# Fitting an antibody to a putative bacterial dehydrogenase

The surface in question is a patch of strands and connecting loops on a putative bacterial dehydrogenase, where charged and polar side chains mingle with leucines and aromatic rings. The binder is an antibody Fv, with a heavy chain (HC) and a light chain (LC).

Target sequence: MLTRLPSLLTALFSALAYNGNLTALDLRSGQIMWKRELGSVNDFIVDGNRIYLVDQNDRVMALTIDGGVTLWTQSDLLHRLLTSPVLYNGNLVVGDSEGYLHWINVEDGRFVAQQKVDSSGFQTEPVAADGKLLIQAKDGTVYSITR

Starting Fv: VH: QVQLQQSGADLVRPGASVKLSCTASGFTTFFRNMHWVKQRPEQGLEWIGRIFTGGSFTKYAPKFQDKATLTADTSSNTAYLQLSSLTSEDTAVYYCGRRATLRSWGQGTTLTVSS VL: DIVMTQSQKLMSTSVGDRVSITCKASQIVDDDLAWYQQKPGQSPKPLIYLASNRFTGVPDRFTGSGSGTDFTLTINNVQSDDLADYFCLQYKSGSLTFGAGTKLELK

Modelled complex:
Amino acid sequence: MLTRLPSLLTALFSALAYNGNLTALDLRSGQIMWKRELGSVNDFIVDGNRIYLVDQNDRVMALTIDGGVTLWTQSDLLHRLLTSPVLYNGNLVVGDSEGYLHWINVEDGRFVAQQKVDSSGFQTEPVAADGKLLIQAKDGTVYSITR
Amino acid sequence: QVQLQQSGADLVRPGASVKLSCTASGFTTFFRNMHWVKQRPEQGLEWIGRIFTGGSFTKYAPKFQDKATLTADTSSNTAYLQLSSLTSEDTAVYYCGRRATLRSWGQGTTLTVSS
Amino acid sequence: DIVMTQSQKLMSTSVGDRVSITCKASQIVDDDLAWYQQKPGQSPKPLIYLASNRFTGVPDRFTGSGSGTDFTLTINNVQSDDLADYFCLQYKSGSLTFGAGTKLELK
């Protein structure tokens, strides 16, 4: 079970994933603000007033930071063994076990693009850097994608 | 809008196999899961399984694992449900539904298994 | 498997009434809950997704509420055209499961 802490939060709260829960804590008091039972969560993203994540069933979700309230859920990728998400040019990007990259609009969770990139599949999360998206396939091939 | 058109009603004998089809038309730019659902008279809806129509990934309800086979033809936007070793318990209306929320439903295919 | 329970099999109502149909999940399904209407000889018609969002074209007299395990479909100002079977569905897990349905009929 990987436990991850967000790298930077305001002085008001922190979020962490542990043992099937995503828990938001008030940094000043240490009290739990809210908790969501989401199963094992891949790495999650905090951006503005939102949290983006992929849960154990491969739902891609957006939550409010302050209440943990679901803003949208993309459930059309269930059980495709998604990578952790990355933000890239206003979209969430996830890879899957058949080698697709899925671009998902951060505002409403709709697909922007789907592209079959590799036949061996992905399991390593993409990296966004310097206007490029980098991702490594299971067979070791590394792709550099600009959109 | 996506519309789902299913194959016509079928009358078959016990022990046979049948292959039902479901063709999607309209805005099909993005591949989605296609689900299959069984409904017997005076009974609820039973989920059979689903297939991601851009690939080969399937998942079946345990009850249907040895009964149903899901396939798809990506070029024709058509999903197929094959039912084997038919019995009277397979007499039902079969629906296809697109997406996890089942936003679109086909009109249903009535299958009758009769001696 | 997540079991969806609709404890009311049959509900009698009058035109103009307010009716609430309940659905309970055996496990937390967050807001991944949908409602459908089905009339005899027809395929199910989508009403609600994500517990409370109406599908396009659904009249605003249909409202969904609840989260987690307990959900309600409310029909305000019932009309004769609303007499049908109503089903809930959870889609949080990879195995979709339906409630057994609630039939709405006139008194």
């Amino acid at each position: 079970m990987l436990t991850r802490l967000p790298s930077l939060l305001t002085a008001l709260f922190s979020a962490l994933a542990y043992n099937g829960n995503l828990t938001a804590l008030d940094l000043r008091s240490g009290q739990i603000m809210w908790k969501r039972e989401l199963g094992s969560v891949n790495d999650f993203i905090v951006d503005g007033n939102r949290i983006y994540l992929v849960d154990q069933n491969d739902r891609v979700m957006a939550l409010t930071i302050d209440g943990g309230v679901t803003l949208w859920t993309q459930s059309d990728l269930l059980h495709r063994l998604l990578t952790s998400p990355v933000l890239y040019n206003g979209n969430l990007v996830v890879g899957d076990s058949e080698g697709y990259l899925h671009w998902i609009n951060v505002e409403d969770g709709r697909f922007v693009a789907q592209q079959k990139v590799d036949s061996s599949g992905f399991q390593t999360e993409p990296v966004a850097a310097d206007g490029k998206l980098l991702i490594q396939a299971k067979d070791g091939t590394v792709y550099s994608i600009t959109r | 809008q996506v519309q789902l058109q299913q194959s016509g009603a079928d009358l078959v004998r016990p022990g046979a196999s049948v292959k039902l089809s479901c063709t999607a038309s309209g805005f099909t730019t993005f591949f989605r899961n296609m689900h299959w659902v069984k409904q017997r008279p005076e009974q609820g809806l039973e989920w059979i399984g689903r297939i991601f129509t851009g690939g080969s990934f399937t998942k079946y309800a345990p009850k249907f694992q040895d009964k149903a086979t899901l396939t798809a033809d990506t070029s024709s936007n058509t999903a197929y449900l094959q039912l084997s070793s038919l019995t009277s318990e397979d007499t039902a209306v079969y629906y296809c539904g697109r997406r996890a929320t089942l936003r679109s439903w086909g009109q249903g295919t009535t299958l009758t298994v009769s001696s | 498997d997540i079991v969806m329970t609709q404890s009311q099999k049959l509900m009698s109502t009058s035109v103009g009434d307010r009716v609430s149909i309940t659905c309970k999940a055996s496990q937390i399904v967050d807001d991944d809950l949908a409602w459908y209407q089905q009339k005899p000889g027809q395929s199910p018609k989508p009403l609600i997704y994500l517990a409370s969002n109406r599908f396009t074209g659904v009249p605003d007299r249909f409202t969904g509420s609840g989260s987690g395990t307990d959900f309600t479909l409310t029909i305000n100002n019932v009309q004769s055209d609303d007499l049908a079977d109503y089903f809930c569905l959870q889609y949080k897990s990879g195995s979709l499961t339906f409630g057994a349905g609630t039939k709405l009929e006139l008194k």

Numbering runs sequentially along each chain and follows no antibody scheme. No affinity experiments back what follows: structures and outcomes alike are predictions.

A script picks the replacements, and each variant is compared with the working design, the best one so far. At the outset that is the starting Fv, which cannot be placed on the target with confidence.

## 1. HC F52Q

HC F52Q is likely a setback. It trades an aromatic ring in CDR-H2 for a flexible, polar amide. Neither version has a reliable pose, so no lost contact can be blamed, and HC F52 stays.

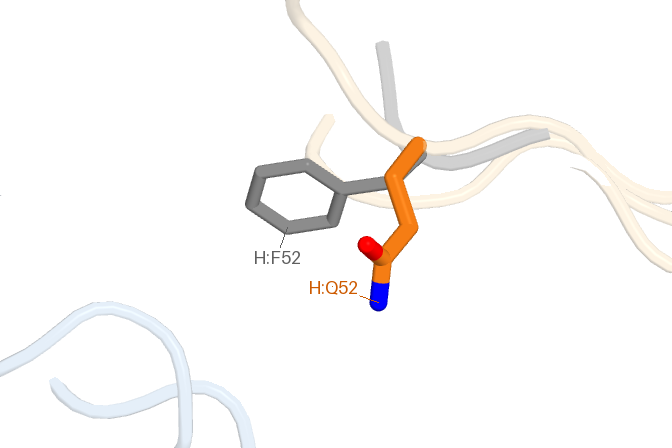
HC F52Q, with the old binder laid onto the new pose and no target residue near enough to draw; close-ups show old side chains in gray, new ones in orange and target residues in blue. Each close-up shows one of several predicted models, with close polar atoms joined by dashes; only those that persist from model to model count as bonds in the text.

## 2. HC T101N

The predicted verdict on HC T101N is reduced binding. This CDR-H3 position remains polar but loses threonine's branch next to the backbone. With placement uncertain before and after, the cause is unclear, and the threonine is kept.

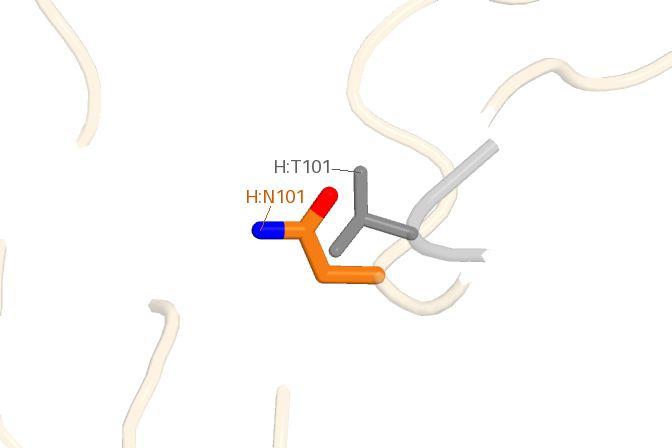
HC T101N, with no target residue close enough to draw.

## 3. HC G54S

The HC G54S mutation compromises predicted affinity. Glycine permits backbone angles that other residues resist, so serine might strain CDR-H2, though there is no dependable interface to check this against. The replacement is dropped.

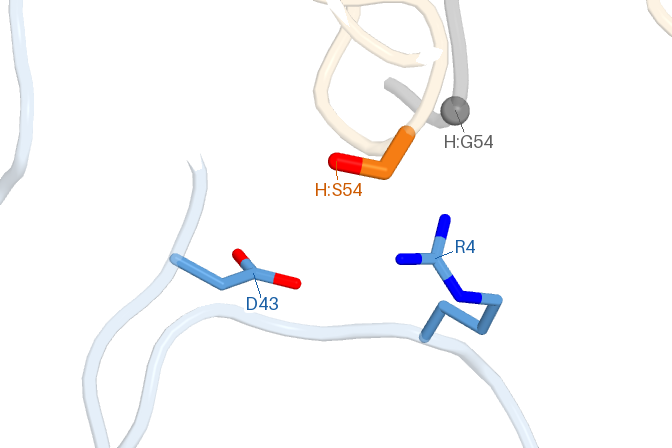
HC G54S beside target R4 and D43, with the old binder laid onto the new pose.

## 4. HC R32N, HC F52W and LC D31F

For HC R32N, HC F52W and LC D31F together, the computed call is weaker binding. The variant removes a positive charge from CDR-H1, enlarges a ring in CDR-H2 and swaps an acid for a ring in CDR-L1. The pose remains unresolved and the effects cannot be separated, so none is retained.

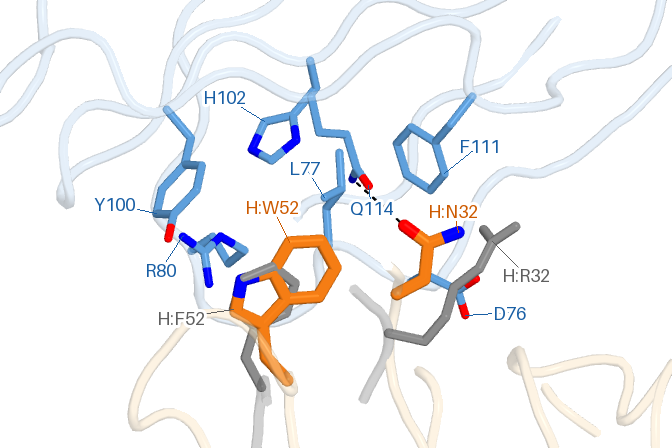
HC F52W and HC R32N among target D76, L77, R80, Y100, H102, F111 and Q114.

## 5. HC R50N

HC R50N is likely a step backward. A long, positively charged side chain in CDR-H2 becomes a short, neutral one. No trustworthy pose shows whether reach or charge matters, and the arginine stays.

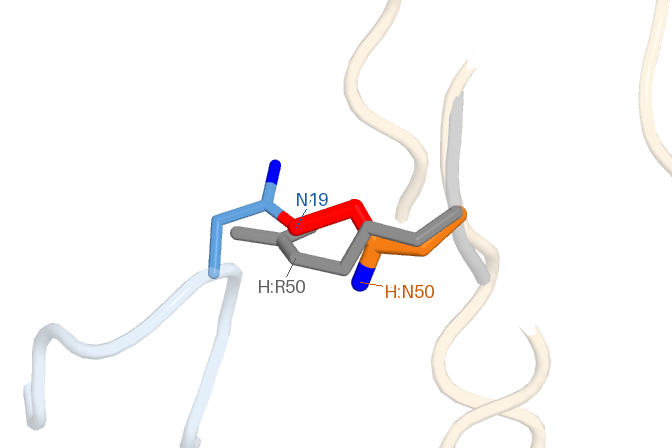
HC R50N near target N19, with the old binder laid onto the new pose.

## 6. HC R50V

The verdict on HC R50V is a drop in predicted binding, again without a settled pose. A small hydrophobic residue and a small polar one both trail arginine, which hints that its length or charge is useful. The starting Fv is still the working design.

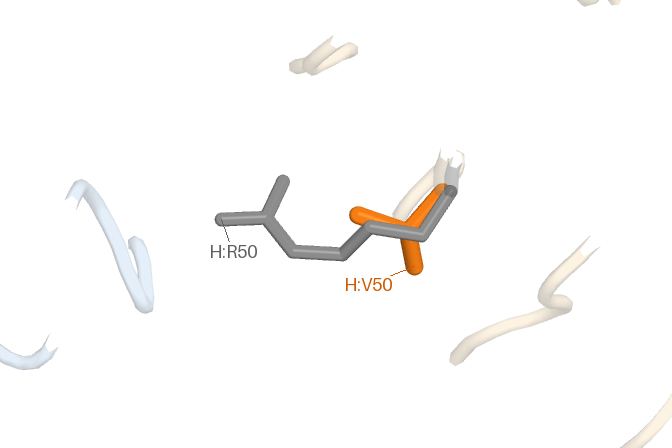
HC R50V, with no target residue within drawing range.

## 7. HC T58I, LC D32N and LC K92Y

The combination of HC T58I, LC D32N and LC K92Y greatly boosts predicted affinity. Where no pose was reliable, an interface now appears. LC N32 in CDR-L1 and LC Y92 in CDR-L3 both rest against target R59, and LC Y92 adds a backbone-mediated hydrogen bond to it. HC I58, in CDR-H2, makes no consistent target contact.

A tyrosine ring is a plausible neighbour for arginine, whereas lysine would bring a like charge. Yet LC D32N removes an acid that might have attracted R59, so charge is probably not the whole story. No single replacement can take the credit, and all three enter the working design.

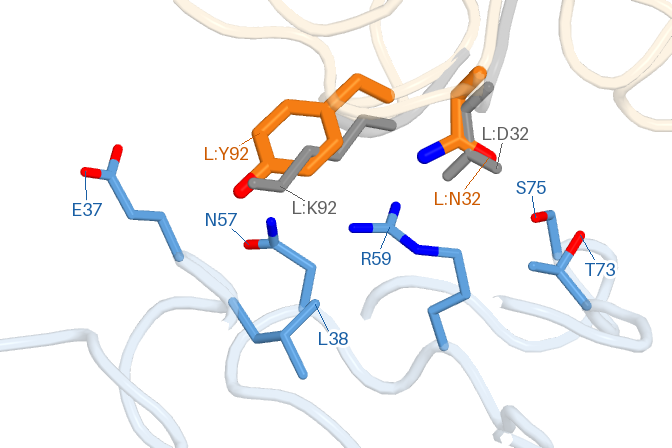
LC K92Y and LC D32N beside target E37, L38, N57, R59, T73 and S75.

## 8. HC T101N

Tried on this new background, HC T101N gets a computed call of much weaker binding. HC T101 has no lasting contact with the target, yet asparagine leaves the pose uncertain. The contacts do not explain this. Since the replacement hurts on both backgrounds, threonine may help shape CDR-H3, and it is kept.

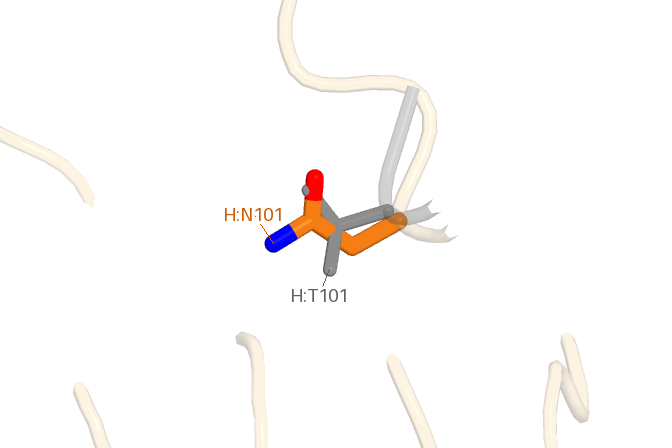
HC T101N, with no target residue near enough to appear.

## 9. HC F31I

HC F31I is likely a major setback. In the working design, this CDR-H1 phenylalanine lies against target Y100 and forms a backbone hydrogen bond with target Q114. With isoleucine, the Fv can no longer be placed reliably. Both side chains are hydrophobic, so the site seems to need the ring's flat shape or reach. HC F31 stays.

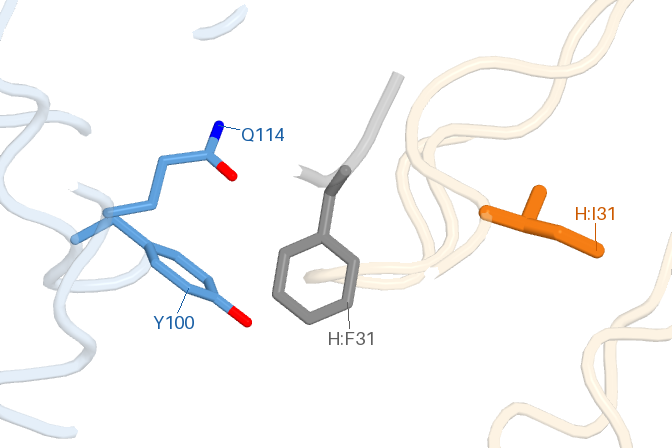
HC F31I with target Y100 and Q114, the variant laid onto the earlier design's pose.

## 10. HC R32A, LC L50I and LC G94P

The predicted verdict on HC R32A, LC L50I and LC G94P is sharply reduced binding. Beforehand, HC R32 forms a salt bridge with target D76 and leans on target F111. LC L50 in CDR-L2 only grazes target W72 and T73, while LC G94 in CDR-L3 brushes target L78 and H79.

The variant has no dependable pose. Alanine cannot make the salt bridge, an obvious suspect, but proline could also distort CDR-L3. The blame remains unassigned and all three are discarded.

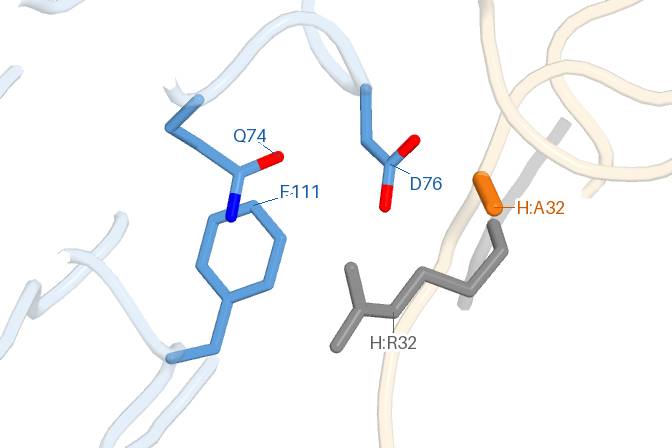
HC R32A beside target Q74, D76 and F111.

## 11. HC R50M, HC G54P and LC I28Y

Together, HC R50M, HC G54P and LC I28Y severely compromise predicted affinity. In the working design, HC R50 lightly meets target L78 and H79, HC G54 makes a backbone hydrogen bond with target Y100, and LC I28 in CDR-L1 skims target E37. After the change, placement is uncertain.

Proline restricts the backbone and has no amide hydrogen to donate, while methionine lacks arginine's charge. Either could matter, consistent with the earlier losses at both positions, and the bulkier tyrosine may contribute too. None carries forward.

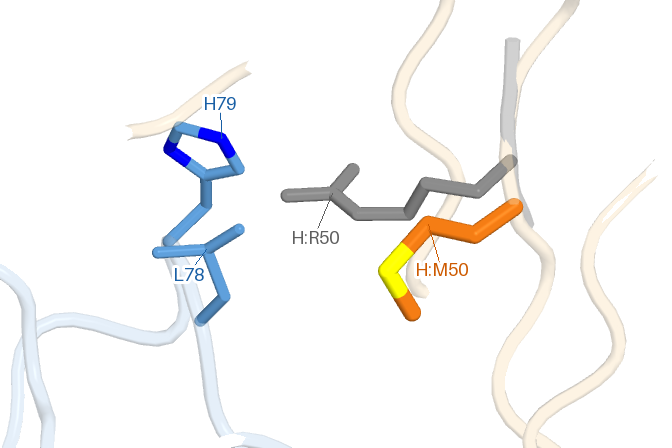
HC R50M next to target L78 and H79.

## 12. HC N33P

For HC N33P, the computed call is much stronger binding. The CDR-H1 asparagine only brushes target S75 and D76, whereas proline sits firmly against D76. Its neighbours shift too: HC F31 gains contact with target R80 and H102, and HC F52 settles against D76, although HC F57 loses its contact with target H79.

Proline's rigid ring may hold the loop in a shape that presents the nearby side chains well. This single replacement joins the working design.

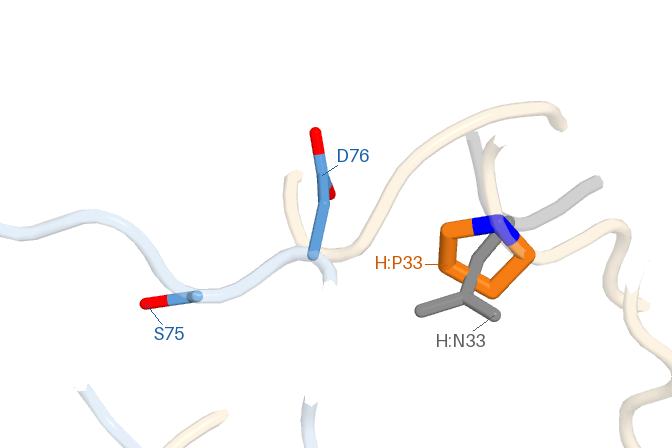
HC N33P beside target S75 and D76.

## 13. HC F30E

HC F30E is likely a loss. The CDR-H1 phenylalanine spreads across target F111, V112, A113 and Q114, while glutamate makes only glancing contact with F111 and Q114. A charged carboxylate probably suits this largely nonpolar stretch poorly.

The effects travel: HC F31 loses target H102, and target R59 loses both its salt bridge with LC D30 and its hydrogen bond with LC N32. HC F30 is retained.

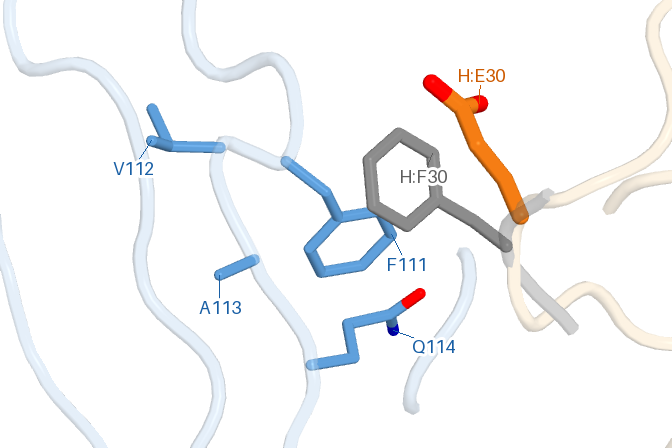
HC F30E alongside target F111, V112, A113 and Q114.

## 14. HC R32I, LC Y92I and LC G94A

The predicted verdict on HC R32I, LC Y92I and LC G94A is greatly reduced binding. HC I32 still touches target D76 and F111 but cannot keep the salt bridge. LC Y92 hydrogen-bonds to target Q56, makes a backbone bond with target N57 and lies against target R59. Isoleucine there merely skims target N57, R59 and H79.

LC A94 improves on glycine's faint contact, nestling against target H79 with a backbone hydrogen bond, but LC S93 loses its own bond to H79. HC F31 also parts from target R80 and H102. The lost polar contacts plausibly outweigh the gain, though no replacement is isolated. The working design stands.

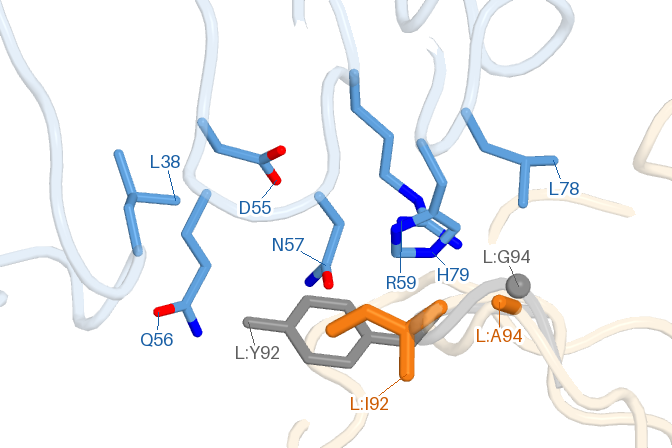
LC Y92I and LC G94A among target L38, D55, Q56, N57, R59, L78 and H79.

## What this target wants

The best design is variant 12, carrying HC N33P, HC T58I, LC D32N and LC K92Y. Its predicted binding is far better than the start's, and its modelled interface is confident.

Final Fv: VH: QVQLQQSGADLVRPGASVKLSCTASGFTTFFRPMHWVKQRPEQGLEWIGRIFTGGSFIKYAPKFQDKATLTADTSSNTAYLQLSSLTSEDTAVYYCGRRATLRSWGQGTTLTVSS VL: DIVMTQSQKLMSTSVGDRVSITCKASQIVDDNLAWYQQKPGQSPKPLIYLASNRFTGVPDRFTGSGSGTDFTLTINNVQSDDLADYFCLQYYSGSLTFGAGTKLELK

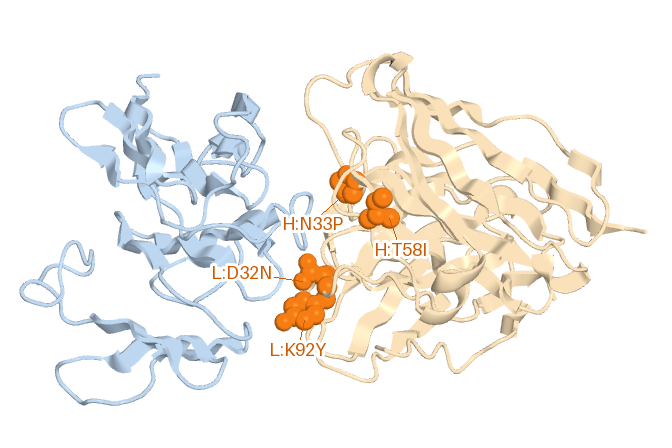
The final complex, with the target in pale blue, the binder in pale orange and side chains that differ from the start as orange spheres.

The predictions favor aromatic rings in CDR-H1: HC F30 along target F111 to Q114, and HC F31 against target R80, Y100, H102 and Q114. In CDR-H2, HC F52 covers target D76, L77 and R80, and HC F57 meets target R80 and E98.

They also favor complementary charges. Target D76 takes salt bridges from HC R32 and HC R99, with a rigid HC P33 alongside. Target R59 pairs with acidic LC D30, which also reaches target R36, and is flanked by the amide of LC N32 and the ring of LC Y92. Target H79 forms hydrogen bonds with HC R50 and, through the backbone, LC S93.

The modelled outcomes argue against an acid at HC 30, isoleucine at HC 31, glutamine at HC 52, shortening HC R50, and replacing HC G54 or HC T101. Giving up HC R32 or LC Y92 also looks unfavorable, though those changes appear only in combinations.